# Design review: a minibinder against an anaerobic ribonucleotide reductase activator

The target was the anaerobic ribonucleoside-triphosphate reductase-activating protein from the Terrabacteria group, or possibly one domain of it.

Target sequence: MRIAGRVQDSIVDGPGLRYVVFAQGCDLSCTGCQNPQSQPFEAGTVVSVDTLIAEMQDNPLTGGLTLSGGEPTRQAGPAARLASAAKERGLNVWCYSGYRVEHLLRRARTEPELGELLHLVDVLVDGPFVLARRSLSLPWRGSTNQRLVDLPATLVSGEIRLAG

Starting binder, 74 residues: SFLERLLYHAGGNPQMIELARQRDKLVEKYRITSPKTLKALENFLRRLAEAGEPVDVAFIIRILDEKLKKIAAQ

Folding the sequences together gives this model.
């Protein structure tokens, strides 16, 4: 997986203490992007998914996995492998995407690895960062257009269900 | 604790000293003896200290208490 970075024990990238992987590469050009260094697809470091899994599993304090950075859904295969390993260990999975869930579900019809990833994610934080809608009072979101999507409930019902 | 002594000699951050004391109380409370878990706790506090951000001791201790309780119940 090509990554911009990783954090072994974050308390700021979702609830509890989390293993965080920042994917490298994003095809969205958000003005005021919070991670501009994660936008170039050619930058970052290639790390094997097995290395990321081993690091995540080596910390007994970890309660979840967060997929963030650039755009994790552009590396859906590696992201799904990491998320599957997290779920097998009883960790919840959060994913940040600049794409809305409606767009991701359309892509998943022709991108099987994206479909696999979406079925492994518990909470999707969807939507692009929009600087004009920036809010510091939002838990886990940077702008008011972003949503916390309950992916399991959404996939089962066929309608968008928001998390709490 | 080692972290507490280190911060003291370096003119240490009072919030990090208090966090280390509260962490040690949780280790005693839940009788944590695993070298792997103890090292993970030390690494976590070290990374917080290296980040240099203001520390909300009560918030962090609540997270650790919940997690160590689960570990102790296994």
């Amino acid at each position: 997986m090509r990554i911009a970075g990783r954090v072994q024990d974050s308390i700021v990238d979702g609830p509890g203490l989390r293993y965080v992987v920042f994917a490298q590469g994003c095809d969205l050009s958000c003005t005021g992007c919070q991670n501009p260094q994660s936008q170039p697809f050619e930058a970052g470091t290639v790390v094997s998914v097995d290395t990321l899994i081993a690091e995540m599993q080596d910390n007994p304090l970890t309660g979840g996995l967060t997929l963030s950075g650039g755009e994790p859904t552009r590396q859906a295969g590696p992201a799904a492998r990491l998320a599957s390993a997290a779920k097998e260990r009883g960790l919840n999975v959060w994913c940040y995407s600049g794409y809305r869930v409606e767009h991701l579900l359309r892509r998943a019809r022709t991108e099987p690895e994206l479909g696999e990833l979406l079925h492994l994610v518990d909470v999707l934080v969807d939507g692009p960062f929009v600087l004009a809608r920036r809010s510091l009072s939002l838990p886990w979101r940077g702008s008011t257009n972003q949503r916390l999507v309950d992916l399991p409930a959404t996939l089962v019902s066929g309608e968008i269900r928001l998390a709490g | 604790s080692f972290l507490e002594r280190l911060l003291y000699h370096a003119g240490g951050n009072p919030q990090m000293i208090e966090l280390a004391r509260q962490r040690d109380k949780l280790v005693e409370k839940y009788r944590i003896t695993s070298p792997k878990t103890l090292k993970a706790l030390e690494n976590f506090l070290r990374r917080l200290a290296e980040a240099g951000e203001p520390v909300d001791v009560a918030f962090i201790i609540r997270i650790l208490d919940e997690k160590l309780k689960k570990i102790a119940a296994q």

The site had two main parts. One comprised target strand residues Q8, D9 and S10 with loop residues I11, G16 and L17. The other ran from target D58, in a helix, into a loop bearing P60, L61 and T62. The binder met both through helices 3 and 4.

All structures and outcomes here were computed, and none was measured in an experiment.

## 1. F to L at position 44

The mutation modeled was F to L at position 44, and it appeared to enhance binding. On binder helix 3, F44 had touched target D9, I11 and L17. Leucine kept D9 and L17 and exchanged I11 for L61, while binder I63 gained target L17. The smaller side chain may have fitted better between the two loops. This variant became the running best.

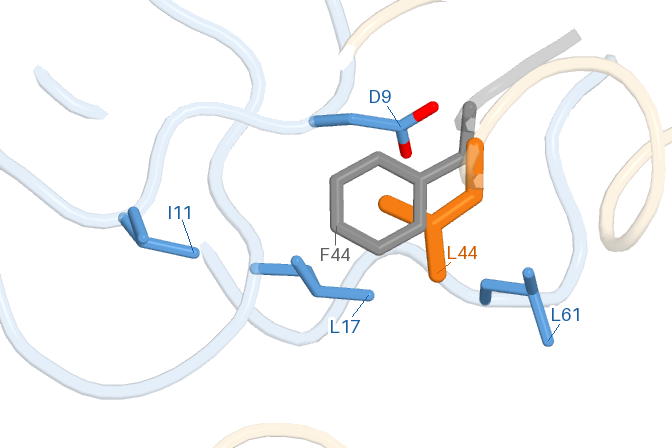
F to L at position 44 beside target D9, I11, L17 and L61, with the old side chain gray, the new one orange and target residues blue. Here and below, any dashes link polar atoms that lie close in one sampled model; only those that persist from model to model count as bonds in the text.

## 2. R to K at position 21, T to D at position 37

Combining R to K at position 21 with T to D at position 37 strongly disfavored predicted binding. Binder position 21 had no stable target contact before or after, and position 37 only grazed target P60. The binder shifted, however, and its K36 and I71 both left P60. A charge beside that nonpolar ring may have been costly, though neither mutation was tested alone.

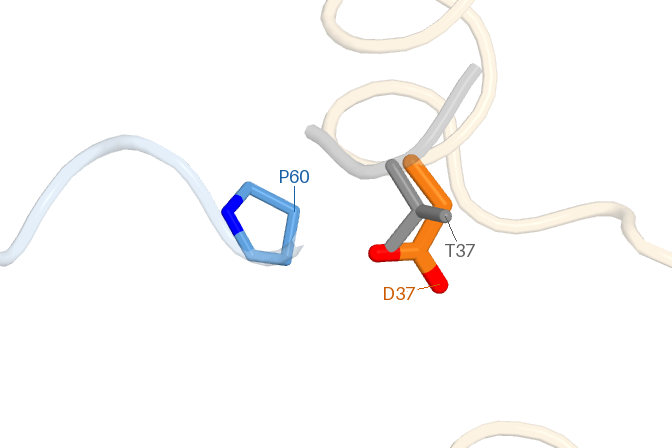
T to D at position 37 beside target P60.

## 3. R to Y at position 47, K to M at position 67

With R to Y at position 47 and K to M at position 67, predicted binding trailed far behind the running best. On helix 3, tyrosine gave up arginine's salt bridge to target D9 and hardly reached the strand. On helix 4, methionine still lay against target L61 but lost lysine's hydrogen bond to the T62 backbone. Either polar loss could have mattered.

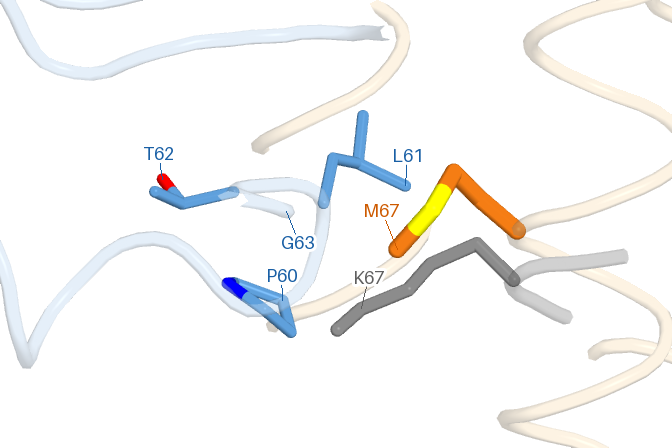
K to M at position 67 beside target P60, L61, T62 and G63.

## 4. R to S at position 47

Grafting R to S at position 47 onto the running best greatly loosened its modeled grip. Arginine had rested against target Q8 and D9 and paired with the D9 carboxylate, whereas serine only brushed D9. This single mutation suggested that the strand needed a partner with reach, positive charge or both.

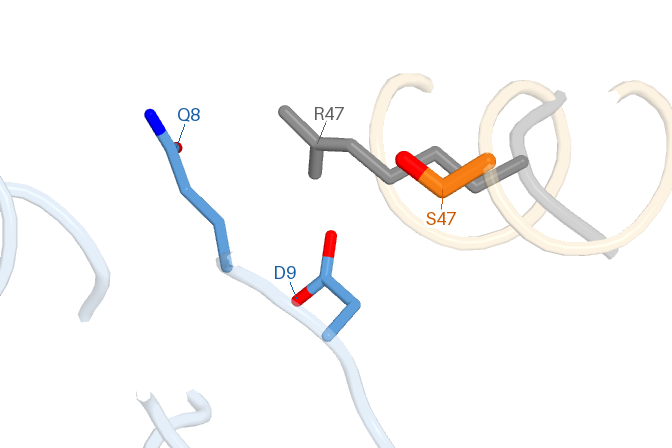
R to S at position 47 beside target Q8 and D9.

## 5. I to T at position 71

Modeling suggested that, upon I to T at position 71, the binder lost much of its affinity. Isoleucine, late in helix 4, had leaned on target P60, while the smaller, more polar threonine made no lasting contact. Lost packing or threonine's weaker preference for helices might have contributed.

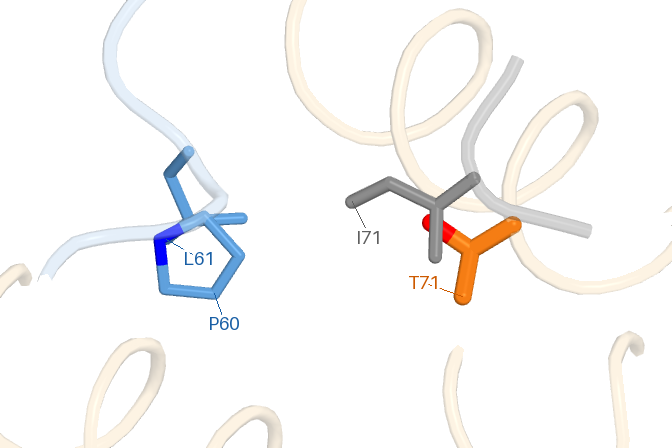
I to T at position 71 beside target P60 and L61.

## 6. L to M at positions 41 and 44

The variant modeled carried L to M at positions 41 and 44, which appeared to impair binding. Both methionines kept the leucines' target partners: L61 for position 41, and D9, L17 and L61 for position 44. Binder L48 even gained target I11, so the contacts did not explain the decline.

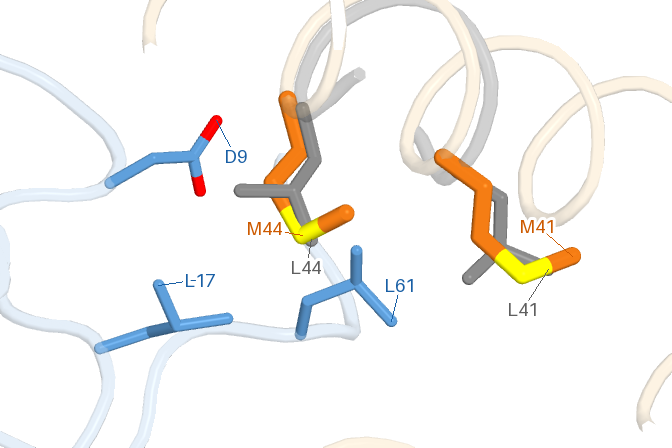
L to M at positions 41 and 44 beside target D9, L17 and L61.

## 7. K to N at position 36, K to H at position 67

Within the binding region, K to N at position 36 plus K to H at position 67 strongly disfavored predicted binding. The binder could no longer be placed reliably. Its K36 had formed a salt bridge with target D58, and its K67 had bonded to the target T62 backbone. The shorter, largely neutral replacements may have been unable to supply these links.

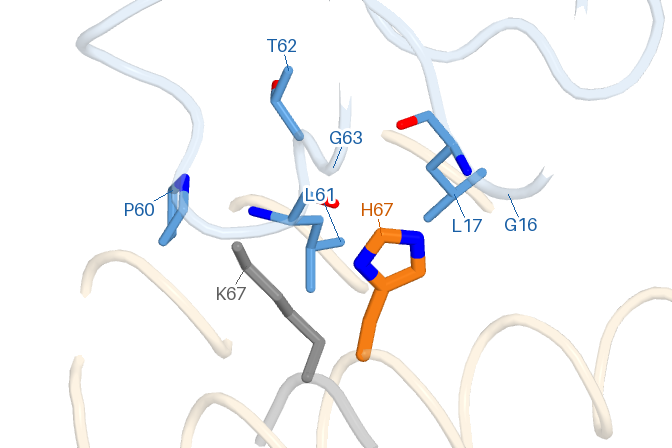
K to H at position 67 near target P60, L61 and T62.

## 8. I to H at position 63

With I to H at position 63, predicted binding resembled that of the running best. Histidine, on helix 4, kept contact with target G16 and L17 and added a hydrogen bond to the L61 backbone. Binder L48 and F59 gained contacts, but binder K36 and I71 lost target P60. Gains and losses may have canceled, and the mutation was not carried forward.

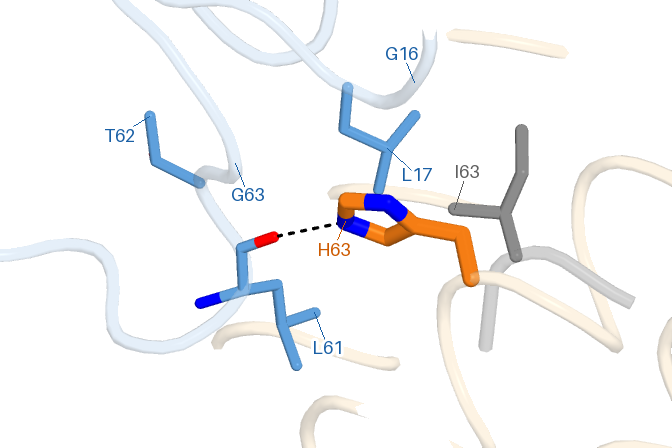
I to H at position 63 near target G16, L17 and L61.

## 9. T to V at position 37, L to Y at position 48

Grafting T to V at position 37 and L to Y at position 48 onto the running best improved its modeled grip. Valine, with a methyl in place of threonine's hydroxyl, settled against target P60. Tyrosine hydrogen-bonded to the target D9 backbone, where leucine had lacked a stable contact.

Binder I63 also regained target I11, although binder L44, R47 and I71 lost packing against target L61, D9 and P60, respectively. Either mutation could have driven the gain, and both entered the running best.

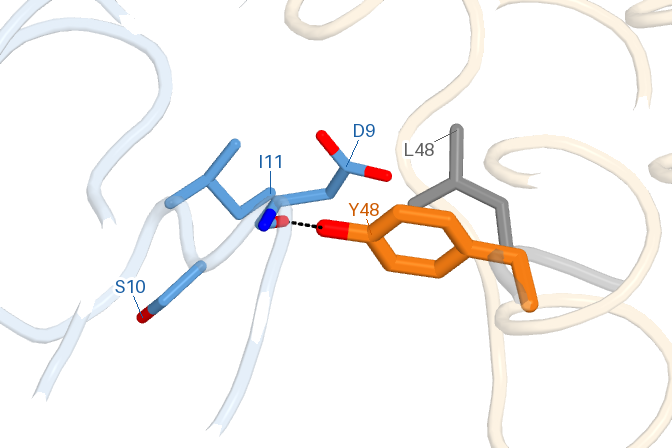
L to Y at position 48 beside target D9, S10 and I11.

## 10. R to S at position 47, K to V at position 67

Modeling suggested that, upon R to S at position 47 and K to V at position 67, affinity fell sharply. Serine lost target Q8 and D9, while valine kept target L61 but could not bond to the T62 backbone. Binder Y48 also lost its hydrogen bond, suggesting that the disruption spread beyond the mutated residues.

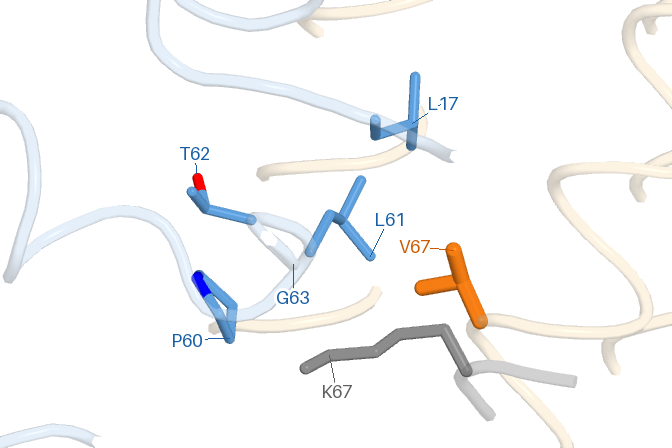
K to V at position 67 near target P60, L61 and T62.

## 11. R to L at position 47, F to E at position 59

The pair modeled was R to L at position 47 and F to E at position 59, and it appeared to impair binding severely. No dependable arrangement of the complex emerged. Leucine could not form the salt bridge to target D9, and glutamate was probably a poor substitute for the ring that had covered target I11.

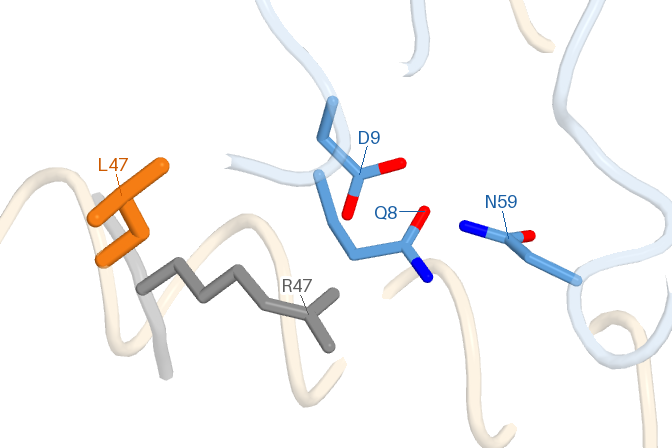
R to L at position 47, overlaid on the earlier design's pose, near target Q8, D9 and N59.

## 12. A to F at position 40, R to N at position 47

On helix 3, A to F at position 40 with R to N at position 47 strongly disfavored predicted binding, and the binder's placement became uncertain. Alanine had sat against target P60 and L61, where a phenyl ring may not have fitted. Removing arginine's charge from beside target D9 could also have been enough.

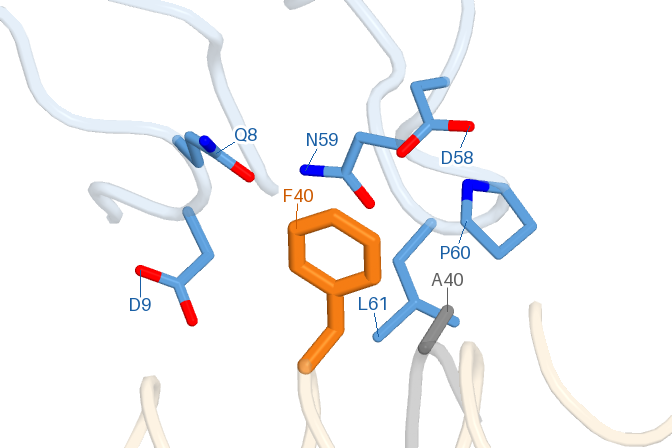
A to F at position 40 near target N59, P60 and L61.

## 13. R to M at position 47

With R to M at position 47, predicted binding fell far short of the running best, and no reliable pose was found. Methionine offered much of arginine's length without its charge or hydrogen-bond donors. This pointed to the pairing with target D9 as more important than reach alone.

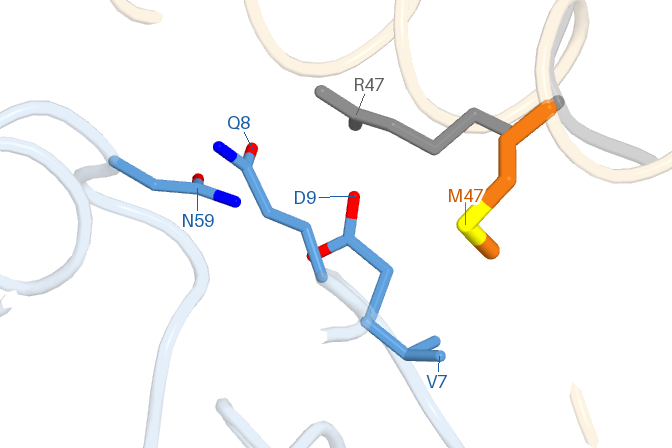
R to M at position 47 near target V7, Q8, D9 and N59.

## 14. V to A at position 37, R to P at position 47

Grafting V to A at position 37 and R to P at position 47 onto the running best greatly loosened its modeled grip, leaving the interface unresolved. Alanine offered target P60 less surface than valine had. Proline removed the charged partner of target D9 and may also have distorted helix 3.

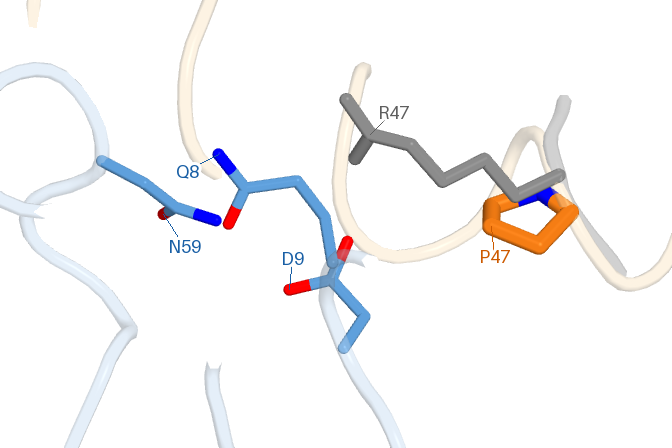
R to P at position 47, overlaid on the earlier design's pose, near target Q8, D9 and N59.

## 15. L to V at position 44, I to F at position 63

Modeling suggested that, upon L to V at position 44 and I to F at position 63, the binder lost a great deal of affinity. Valine kept target L17 but lost D9, and phenylalanine traded target I11 for G63. Binder N43 gained a hydrogen bond to target D9, but binder K36, A40 and R47 each lost packing. Redistributing bulk around target L17 may have unsettled the wider interface.

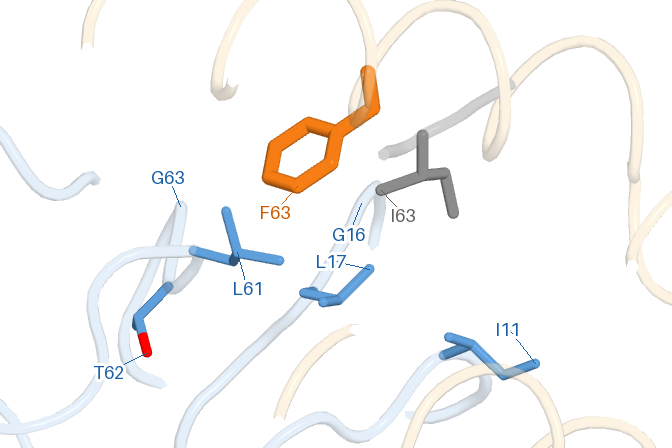
I to F at position 63 near target I11, G16, L17 and G63.

## 16. A to R at position 40, I to M at position 71

The mutations modeled were A to R at position 40 and I to M at position 71, and they appeared to impair binding heavily. The complex had no trustworthy geometry. Binder I71 had by then only skimmed target P60 and L61, so crowding of that loop by arginine was a plausible but unproven cause.

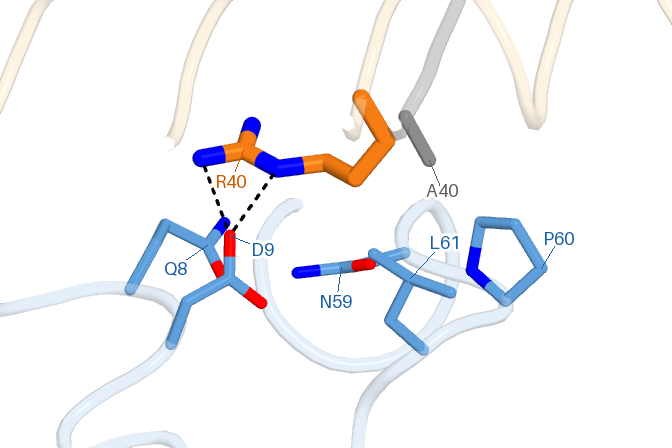
A to R at position 40 near target N59, P60 and L61.

## 17. F to K at position 59, K to R at position 67

On helix 4, F to K at position 59 with K to R at position 67 favored predicted binding. Lysine preserved the packing against target I11 and added a hydrogen bond to its backbone. Arginine stayed against target L61 and bonded to the backbone of P60 instead of T62, despite lying near the like charge of target R89.

Both side chains had a nonpolar stem and a hydrogen-donating tip, which probably suited these loops. Their separate effects were unknown, and both joined the running best.

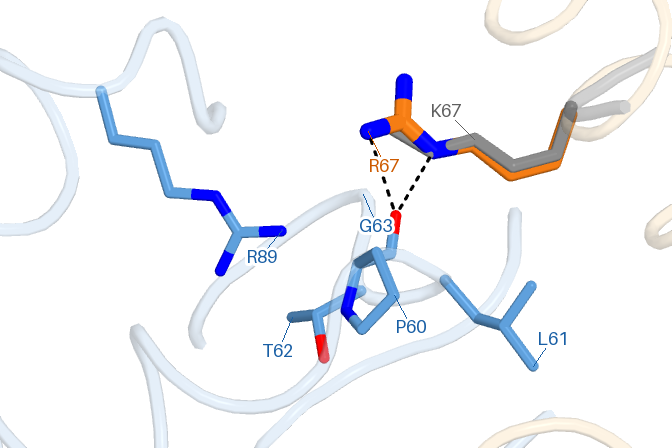
K to R at position 67 near target P60, L61, T62 and R89.

## 18. A to L at position 40, L to G at position 68

With A to L at position 40 and L to G at position 68, predicted binding lagged far behind the running best, with no clear docking position. Leucine may have crowded target P60 and L61. Binder L68 had scarcely met target L61, but glycine could have destabilized helix 4.

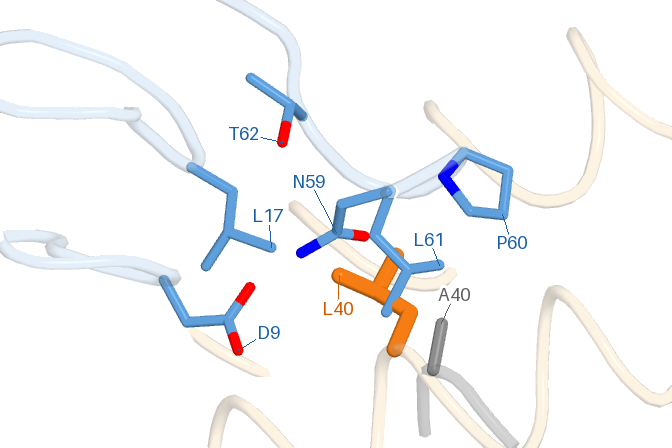
A to L at position 40, overlaid on the earlier design's pose, near target N59, P60 and L61.

## The overall best design

Variant 17 was the overall best, with predicted binding far better than the start. It carried T to V at position 37, F to L at position 44, L to Y at position 48, F to K at position 59 and K to R at position 67, and its interface was modeled with confidence.

Final sequence: SFLERLLYHAGGNPQMIELARQRDKLVEKYRITSPKVLKALENLLRRYAEAGEPVDVAKIIRILDERLKKIAAQ

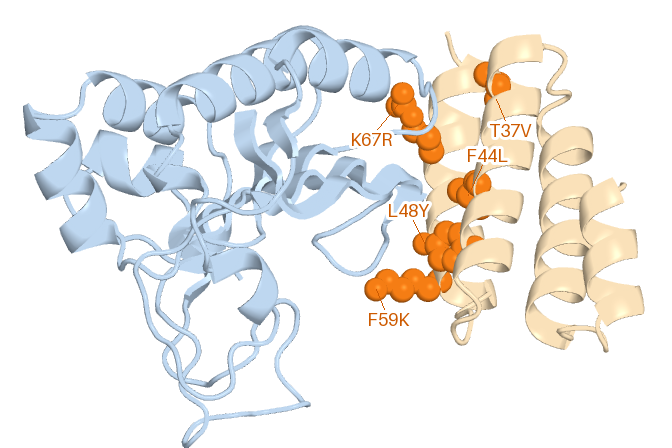
The final complex, with the target pale blue, the binder pale orange and side chains that differ from the start as orange spheres.

## What the predictions favored

The clearest preference was for arginine at binder position 47, paired with target D9 and hydrogen-bonded to Q8. Around it, the predictions favored a nonpolar face: binder V37, A40 and L41 against target P60 and L61, binder L44 against target D9 and L17, and binder I60 and I63 on the target loop from I11 to L17. Leucine outperformed phenylalanine at position 44, and histidine was tolerated at 63.

The favored design also reached the target backbone with long hydrogen-bond donors: binder Y48 to D9, K59 to I11 and R67 to P60, each introduced alongside another mutation. Binder K36 lay against target D58 and P60.

The predictions argued most directly against replacing binder R47 or placing threonine at position 71. Other warnings came only from paired mutations and were less certain: bulky residues at 40, aspartate at 37, methionine at 41 and 44, valine at 44 with phenylalanine at 63, and methionine, histidine or valine in place of a long basic side chain at 67.